# Sequence changes in a nanobody against a putative zinc protease domain

The binder covers a surface of strands and loops on a putative ATP-dependent zinc protease domain-containing protein from unclassified Candidatus Saccharibacteria. This patch mixes proline and aromatic residues with charged and polar groups. All structures and effects described here are model predictions, and none has been checked by experiment.

Target sequence: MKKSKLIGAFEKVSFPDFGLFNLVAKIDTGATSGSLHATRIKKIVLPTGEPALSFRPYGRKQEVAVNSFVLKDVRSSNGIVSKRYVIPTTIVIREVQYPIQISLADRSLMMKGVLIGRRFLRSHGFIVDPKKGTKYRYEVK

Starting nanobody (VHH): QVQLVETGGGLVQPGGSLRLSCTASGFTPSKHSLTWYRQAPGKQRELVAVIQPNGLLKNYTDSVRGRFTISRDNTKNMVYLQMNSLKPEDTAVYYCNVLRDNSWGQGTQVTVSS

A model of the two together, with the target as the first chain:
Amino acid sequence: MKKSKLIGAFEKVSFPDFGLFNLVAKIDTGATSGSLHATRIKKIVLPTGEPALSFRPYGRKQEVAVNSFVLKDVRSSNGIVSKRYVIPTTIVIREVQYPIQISLADRSLMMKGVLIGRRFLRSHGFIVDPKKGTKYRYEVK
Amino acid sequence: QVQLVETGGGLVQPGGSLRLSCTASGFTPSKHSLTWYRQAPGKQRELVAVIQPNGLLKNYTDSVRGRFTISRDNTKNMVYLQMNSLKPEDTAVYYCNVLRDNSWGQGTQVTVSS
Repeated sequence: MKKSKLIGAFEKVSFPDFGLFNLVAKIDTGATSGSLHATRIKKIVLPTGEPALSFRPYGRKQEVAVNSFVLKDVRSSNGIVSKRYVIPTTIVIREVQYPIQISLADRSLMMKGVLIGRRFLRSHGFIVDPKKGTKYRYEVK
Repeated sequence: QVQLVETGGGLVQPGGSLRLSCTASGFTPSKHSLTWYRQAPGKQRELVAVIQPNGLLKNYTDSVRGRFTISRDNTKNMVYLQMNSLKPEDTAVYYCNVLRDNSWGQGTQVTVSS
């Protein structure tokens, strides 16, 4: 088996469209959906008149906006369902660019600001090796 | 299929400048974010800069912020990287790419050396 589709329990990731480079993500097979730490999440109207979703990604003060978003029920690993905005974007993992649907949540109290769940892992054929990425476990988010 | 041609690399002294160009063809690049990556010898390619389709939102990795400027010309399907105040650690092969596409061109070599 080639190891190009192995992913660790923690992994360095980037979200280029949000200006987020080399974040440590937790890879969580216990969660269906991933999440990205964001605050100030609100619907806005762009100068073009189009609706958009505005938010501050990963504690940054600069806001970004996306014009594709849905409000969905998202089940966390403890079974609690909450409504979250889910957005399409691109994630970069080890030089490879992948499409991803990711929910936005305030993760200010969590150890990692990025969580990657089963839907993404399954969609792209990743197998989790819990021994990989352990060097990132204690790195500050 | 996306085809990418990078040009403008060369040898330059520390503190100097270079402007890289990239032509993207094989689809409609104007609807996609465009990126620059670089790869130093023995290292993985790393993301350097991204510019969104409308040209207004630009993002950079920390090590180049304030020195490099990404831009695009949607009428020519071109992306550019203006590199100022070059340092030896900027030495790498530079690649442009379309975000969400994993096809790569040959790249263009940038060497910063005294």

Numbering is sequential along each chain and follows no antibody scheme. Initially, binder S33 and Q52 hydrogen-bond to target D17, while binder L47, V50 and L99 lie against target P16. CDR3 and framework Y37 hydrogen-bond to target Q97, and framework R45 forms a salt bridge with target E95. Each trial alters the nanobody and is compared with the reference, the best design up to that point.

## Trial 1: L57N

L57N in CDR2 has a positive predicted effect and enters the reference. Neither leucine nor asparagine holds a steady target contact here, but nearby binder N59 gains a hydrogen bond to the backbone of target P16. The benefit may be indirect, with a polar residue suiting this part of the loop better.

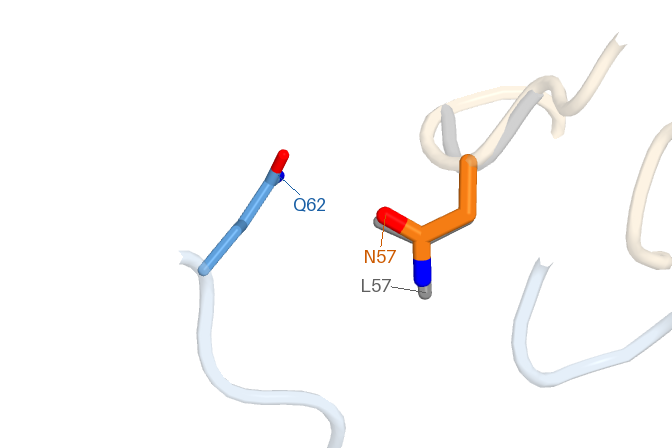
L57N near target Q62, with the old side chain gray, the new one orange and target residues blue. In every panel, a dashed line is a polar contact in that particular model; the discussion ignores those that don't recur across predictions.

## Trial 2: S33I, N59M, N102W

For S33I, N59M and N102W together, the predicted effect is strongly negative, and no reliable pose emerges. In the reference, these CDR positions hydrogen-bond to target D17 and the backbones of target P16 and Q97, respectively. Larger, mostly nonpolar replacements plausibly disrupt that bonding, though their individual roles are unresolved.

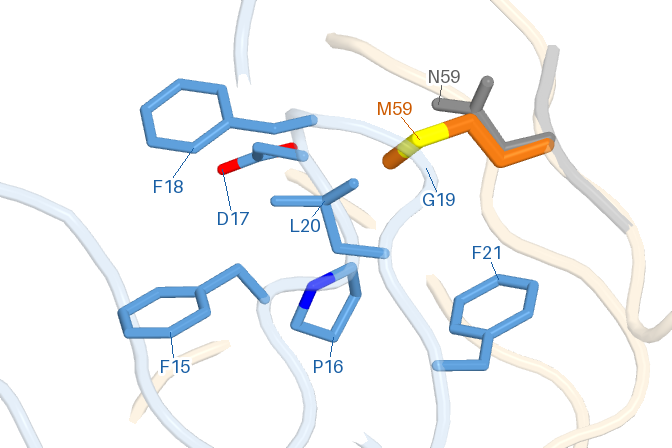
N59M laid onto the earlier pose, beside target F15 through F21.

## Trial 3: T35Q, V50M, N97Y

Combining T35Q, V50M and N97Y gives a strongly negative predicted effect. The complex cannot be modelled with confidence. Binder V50 normally rests on target P16, while binder T35 and N97 only graze target Q97. All three side chains grow, so crowding is a possible cause.

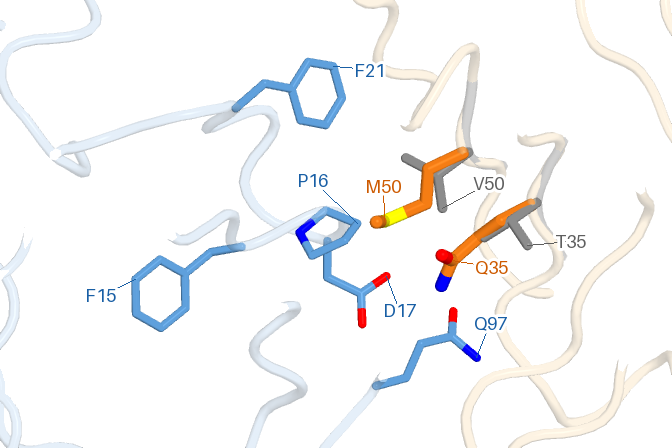
V50M and T35Q laid onto the earlier pose, with target P16, F21 and Q97.

## Trial 4: S33D, T35S, L99Y

The predicted effect of S33D, T35S and L99Y is strongly negative, leaving the binder's placement uncertain. Aspartate would set a negative charge beside target D17, where serine forms a hydrogen bond. Tyrosine may also fit poorly in leucine's space against target P16 and T90. T35S alters only a marginal contact.

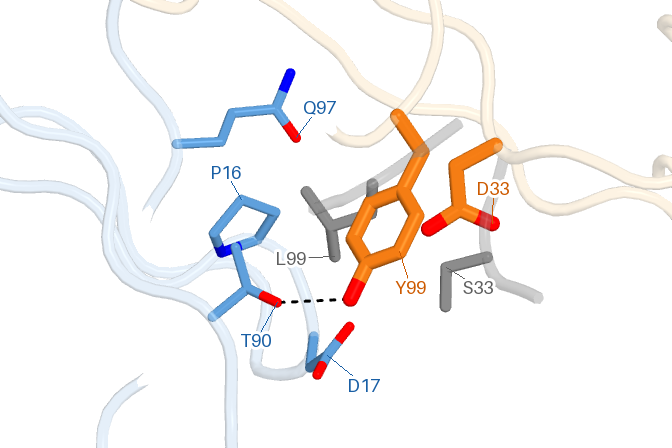
L99Y and S33D with target P16, D17, T90 and Q97.

## Trial 5: P29V, G55S, D101K

P29V, G55S and D101K are together predicted to be about neutral, and the reference stands. Binder positions 29 and 55 have no lasting target contact before or after. CDR3 position 101 bonds to target Q97 through its backbone, which probably explains why it tolerates a charge reversal.

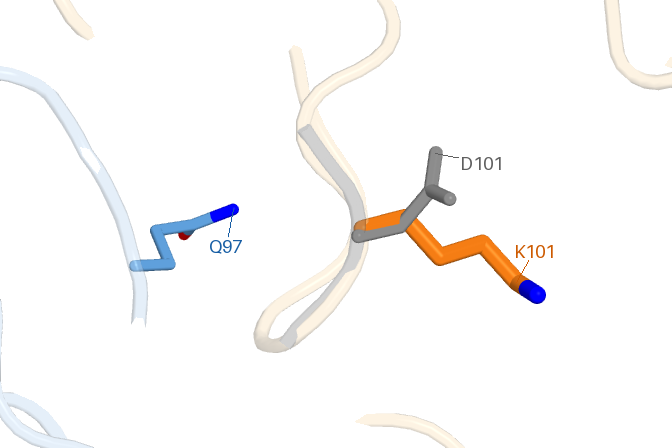
D101K beside target Q97.

## Trial 6: V50A, N59L, R100E

With V50A, N59L and R100E, the predicted effect is strongly negative, and no dependable pose is found. Alanine offers target P16 less surface than valine, and leucine lacks the amide with which binder N59 can bond to the P16 backbone. R100E reverses the charge of a residue lying against target T90. Any of these could contribute.

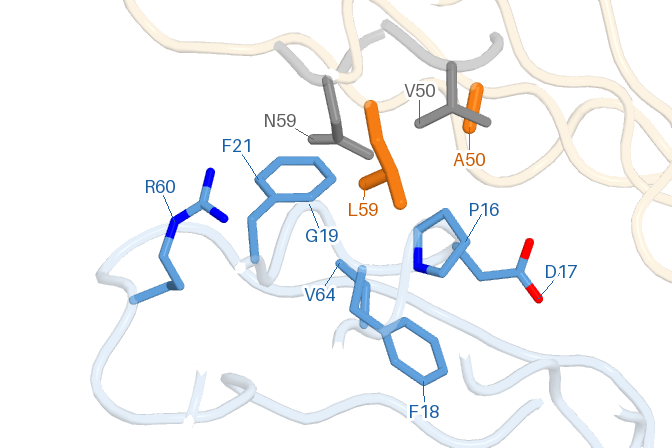
N59L and V50A with target P16 through G19, F21 and R60.

## Trial 7: N59H, L99H, R100S

N59H, L99H and R100S yield a strongly negative predicted effect. Binder H59 lies against target D17, F18 and G19 but loses the hydrogen bond to P16, while binder H99 keeps target T90 and loses P16. The R45 salt bridge to target E95 also disappears. New hydrogen bonds from binder S100 to target T90 and binder N97 to target Q97 apparently do not compensate.

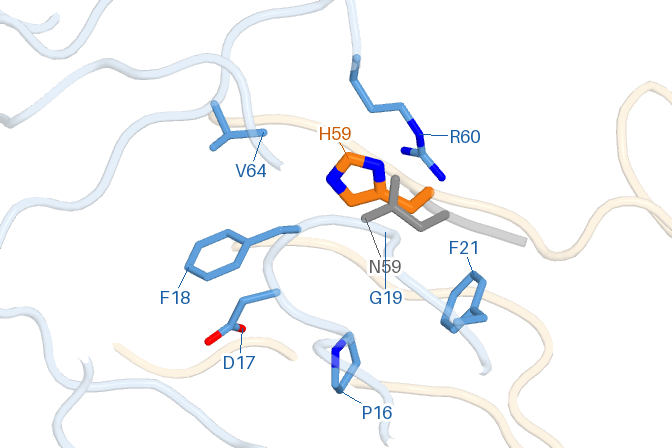
N59H with target P16 through G19, F21 and R60.

## Trial 8: L99A

Made alone, L99A in CDR3 has a negative predicted effect. Leucine packs against target P16 and T90, whereas alanine only brushes target T90 and Q97. Binder L56, N57 and N59 gain contacts with target L46 and the backbones of A65 and D17, respectively. In this reference, the lost nonpolar packing seems to outweigh those gains.

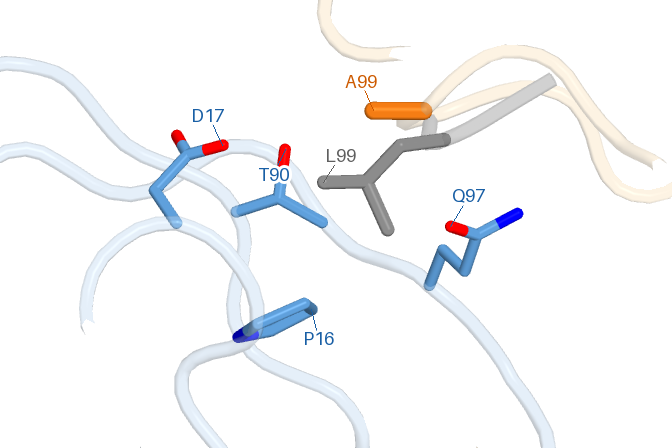
L99A with target P16, D17, T90 and Q97.

## Trial 9: Q52Y

The predicted effect of Q52Y in CDR2 is strongly negative, with no well-defined complex. Glutamine hydrogen-bonds to the backbone of target D17. A rigid aromatic ring probably cannot reproduce that geometry and may be too bulky beside the target loop.

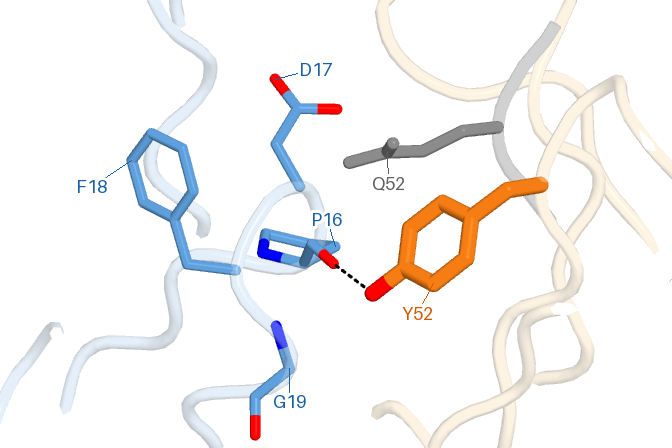
Q52Y beside target P16, D17, F18 and G19.

## Trial 10: Q52I, K58T, L99V

Together, Q52I, K58T and L99V are negative in predicted effect. Binder I52 trades a hydrogen bond for packing against target D17 and F18, and the T58 backbone gains a bond to target R60. However, binder V99 no longer reaches target P16 or T90, and V50 moves from target P16 to F21. These losses, with that of the salt bridge to target E95, may account for the decline.

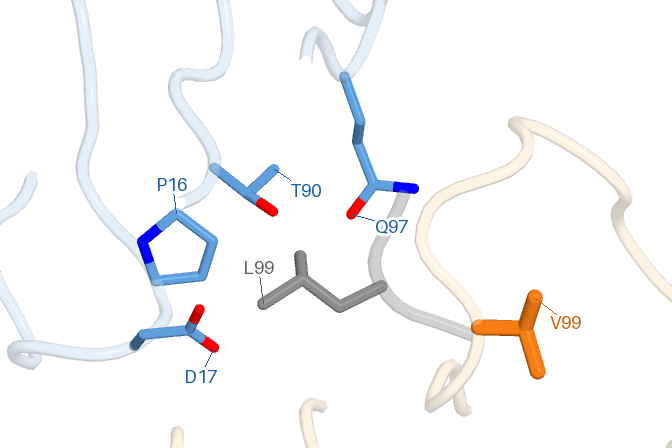
L99V with target P16, D17, T90 and Q97.

## Trial 11: S33T, Q52I, K58T

For S33T, Q52I and K58T, the predicted effect is positive, and all three are carried forward. In CDR1, T33 keeps the hydrogen bond to target D17 and adds packing, plausibly through its extra methyl group. Binder I52 gives up glutamine's hydrogen bond and meets target F18. The T58 backbone and N57 now bond to target R60, and N57 also touches target Q62.

The salt bridge to target E95 is lost, so it appears dispensable. Compared with trial 10, this design has both T33 and L99, and neither can take sole credit for the difference.

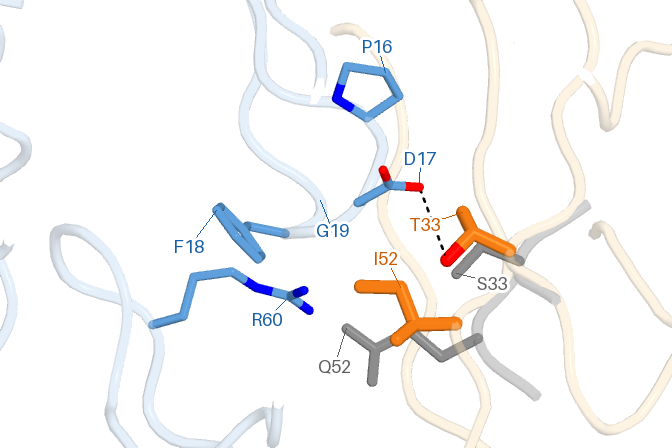
Q52I and S33T with target P16 through G19 and R60, the old binder laid onto the new pose.

## Trial 12: T33S, I52Q, N57L

The reversions T33S, I52Q and N57L have a strongly negative predicted effect. The pose shifts, restoring binder Q52's bond to the target D17 backbone and R45's salt bridge to target E95. Contacts from positions 52 and 57 to target F18, R60 and Q62 vanish, as does the bond from binder T58 to R60. Threonine at 58 thus seems insufficient to hold the newer arrangement alone.

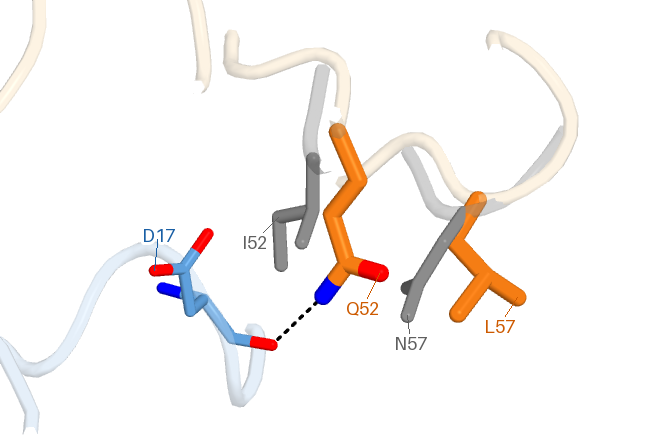
I52Q and N57L with target D17, the old binder laid onto the new pose.

## Trial 13: P53K, L99A, R100G

P53K, L99A and R100G give a positive predicted effect and join the reference. Binder L99 had come to touch only target Q97, lightly, whereas A99 packs against target P16. G100 gives up arginine's salt bridge to target D17 and its packing on P16 and T90, but bonds to Q97 through its backbone. Binder K53 scarcely reaches target D17.

Smaller side chains may let CDR3 settle closer, though no change is isolated. The contrast with trial 8 suggests that the value of L99A depends on its neighbours and the pose.

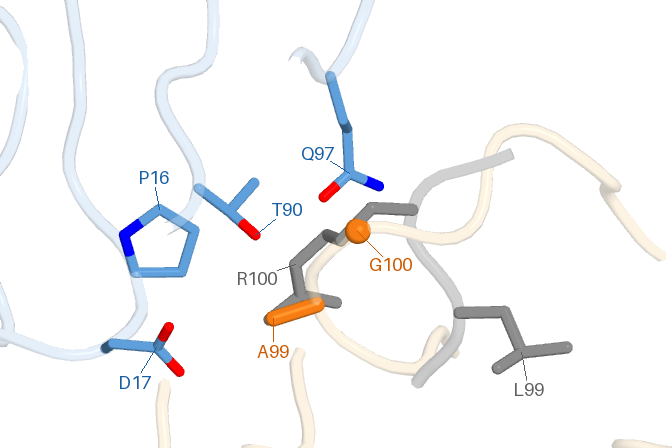
L99A and R100G with target P16, D17, T90 and Q97, the old binder laid onto the new pose.

## Trial 14: G100T

G100T alone is strongly negative in predicted effect. The backbone hydrogen bond from position 100 to target Q97 gives way to glancing contacts with target T90 and Q97. Binder N57 also loses target R60, Q62 and E63. A branched side chain may prevent the backbone geometry that glycine allows, disturbing the fit as far away as CDR2.

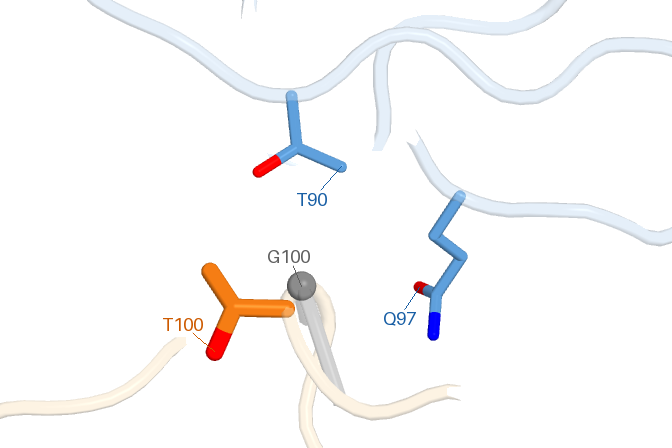
G100T with target T90 and Q97.

## Trial 15: T33D, I52N, N59Q

When T33D, I52N and N59Q are combined, the predicted effect is strongly negative and the pose is unresolved. Aspartate again risks repulsion from target D17, and asparagine removes nonpolar surface from beside target F18. The longer glutamine may misplace the amide that bonds binder N59 to the target G19 backbone.

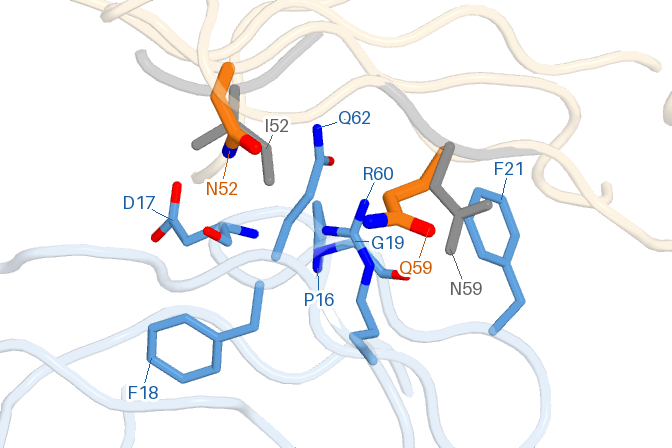
N59Q and I52N laid onto the earlier pose, with target P16 through G19, F21 and R60.

## Trial 16: T58S

T58S leaves the prediction essentially unchanged, so threonine stays. Both residues bond to target R60 through the binder's backbone, which suggests that the methyl group contributes little.

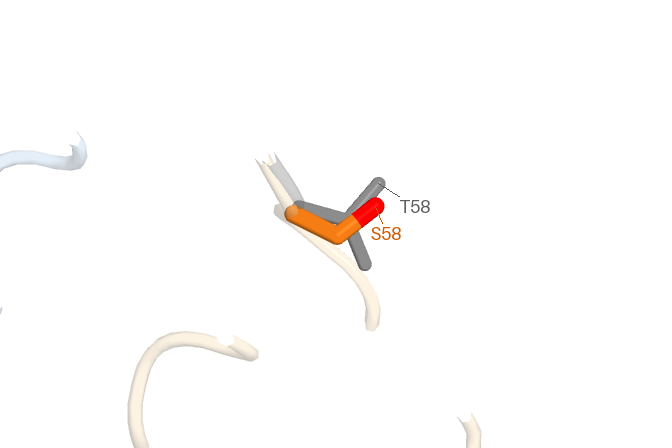
T58S, with no target residue close enough to be drawn.

## Trial 17: N57R, N59A, A99V

The joint predicted effect of N57R, N59A and A99V is roughly neutral, and the reference is retained. Binder R57 keeps the bond to the target E63 backbone and bonds to Q62 in place of R60. A59 still touches target G19 and F21 but loses its hydrogen bond, while V99 adds target T90 to P16. Binder I52 and T58 lose target F18 and R60, respectively, so gains and losses may cancel.

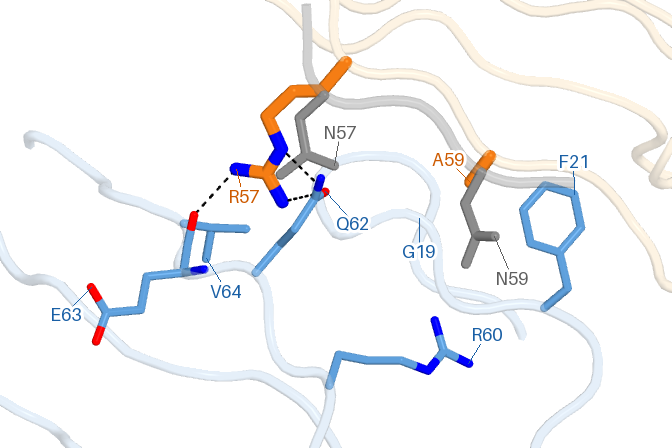
N57R and N59A with target G19, F21, R60, Q62, E63 and V64.

## Trial 18: I52K, N57L, G100R

I52K, N57L and G100R produce a strongly negative predicted effect, without a credible pose. Lysine puts a charge where isoleucine meets target D17 and F18, and leucine has no polar group to offer target R60 or E63. Arginine, tolerated at 100 in earlier references, may not fit the present CDR3 arrangement against target Q97.

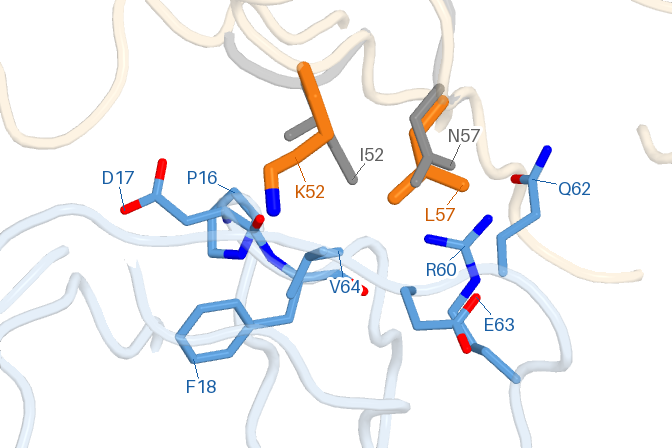
I52K and N57L laid onto the earlier pose, with target D17, F18, R60, Q62 and E63.

## Final design

The best design comes from trial 13 and carries S33T, Q52I, P53K, L57N, K58T, L99A and R100G. Its modelled interface is confident, and the predicted effect relative to the start is strongly positive.

Final sequence: QVQLVETGGGLVQPGGSLRLSCTASGFTPSKHTLTWYRQAPGKQRELVAVIIKNGLNTNYTDSVRGRFTISRDNTKNMVYLQMNSLKPEDTAVYYCNVAGDNSWGQGTQVTVSS

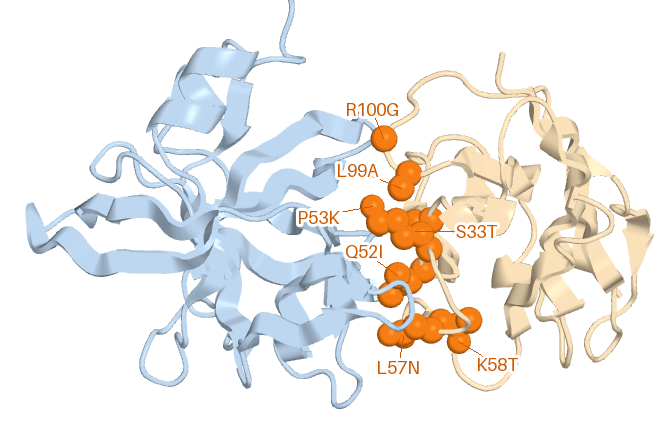
The whole final complex, with the target pale blue, the binder pale orange and side chains that differ from the start as orange spheres.

## What the predictions favor

Around target P16, D17, F18 and F21, the predictions favor compact side chains: threonine at binder 33 to bond with D17, and nonpolar L47, V50 and I52 for packing. Binder N59 bonds to the target G19 backbone, although alanine is tolerated in one combination. Toward target R60, Q62 and E63, binder position 57 does best with a side chain that can hydrogen-bond, while 58 works through its backbone and accepts threonine or serine.

At target Q97, hydrogen bonds come from binder N97, N102 and the backbones of 100 and 101. This arrangement favors glycine at 100, with alanine or possibly valine at 99 against target P16. Framework Q44 and R45 cover target E95 without needing a salt bridge.

The clearest changes to avoid are tyrosine at 52 and threonine in place of G100. Aspartate at 33, larger residues at 59 and a return to leucine at 57 also accompany poor predictions, though only in combination with other changes.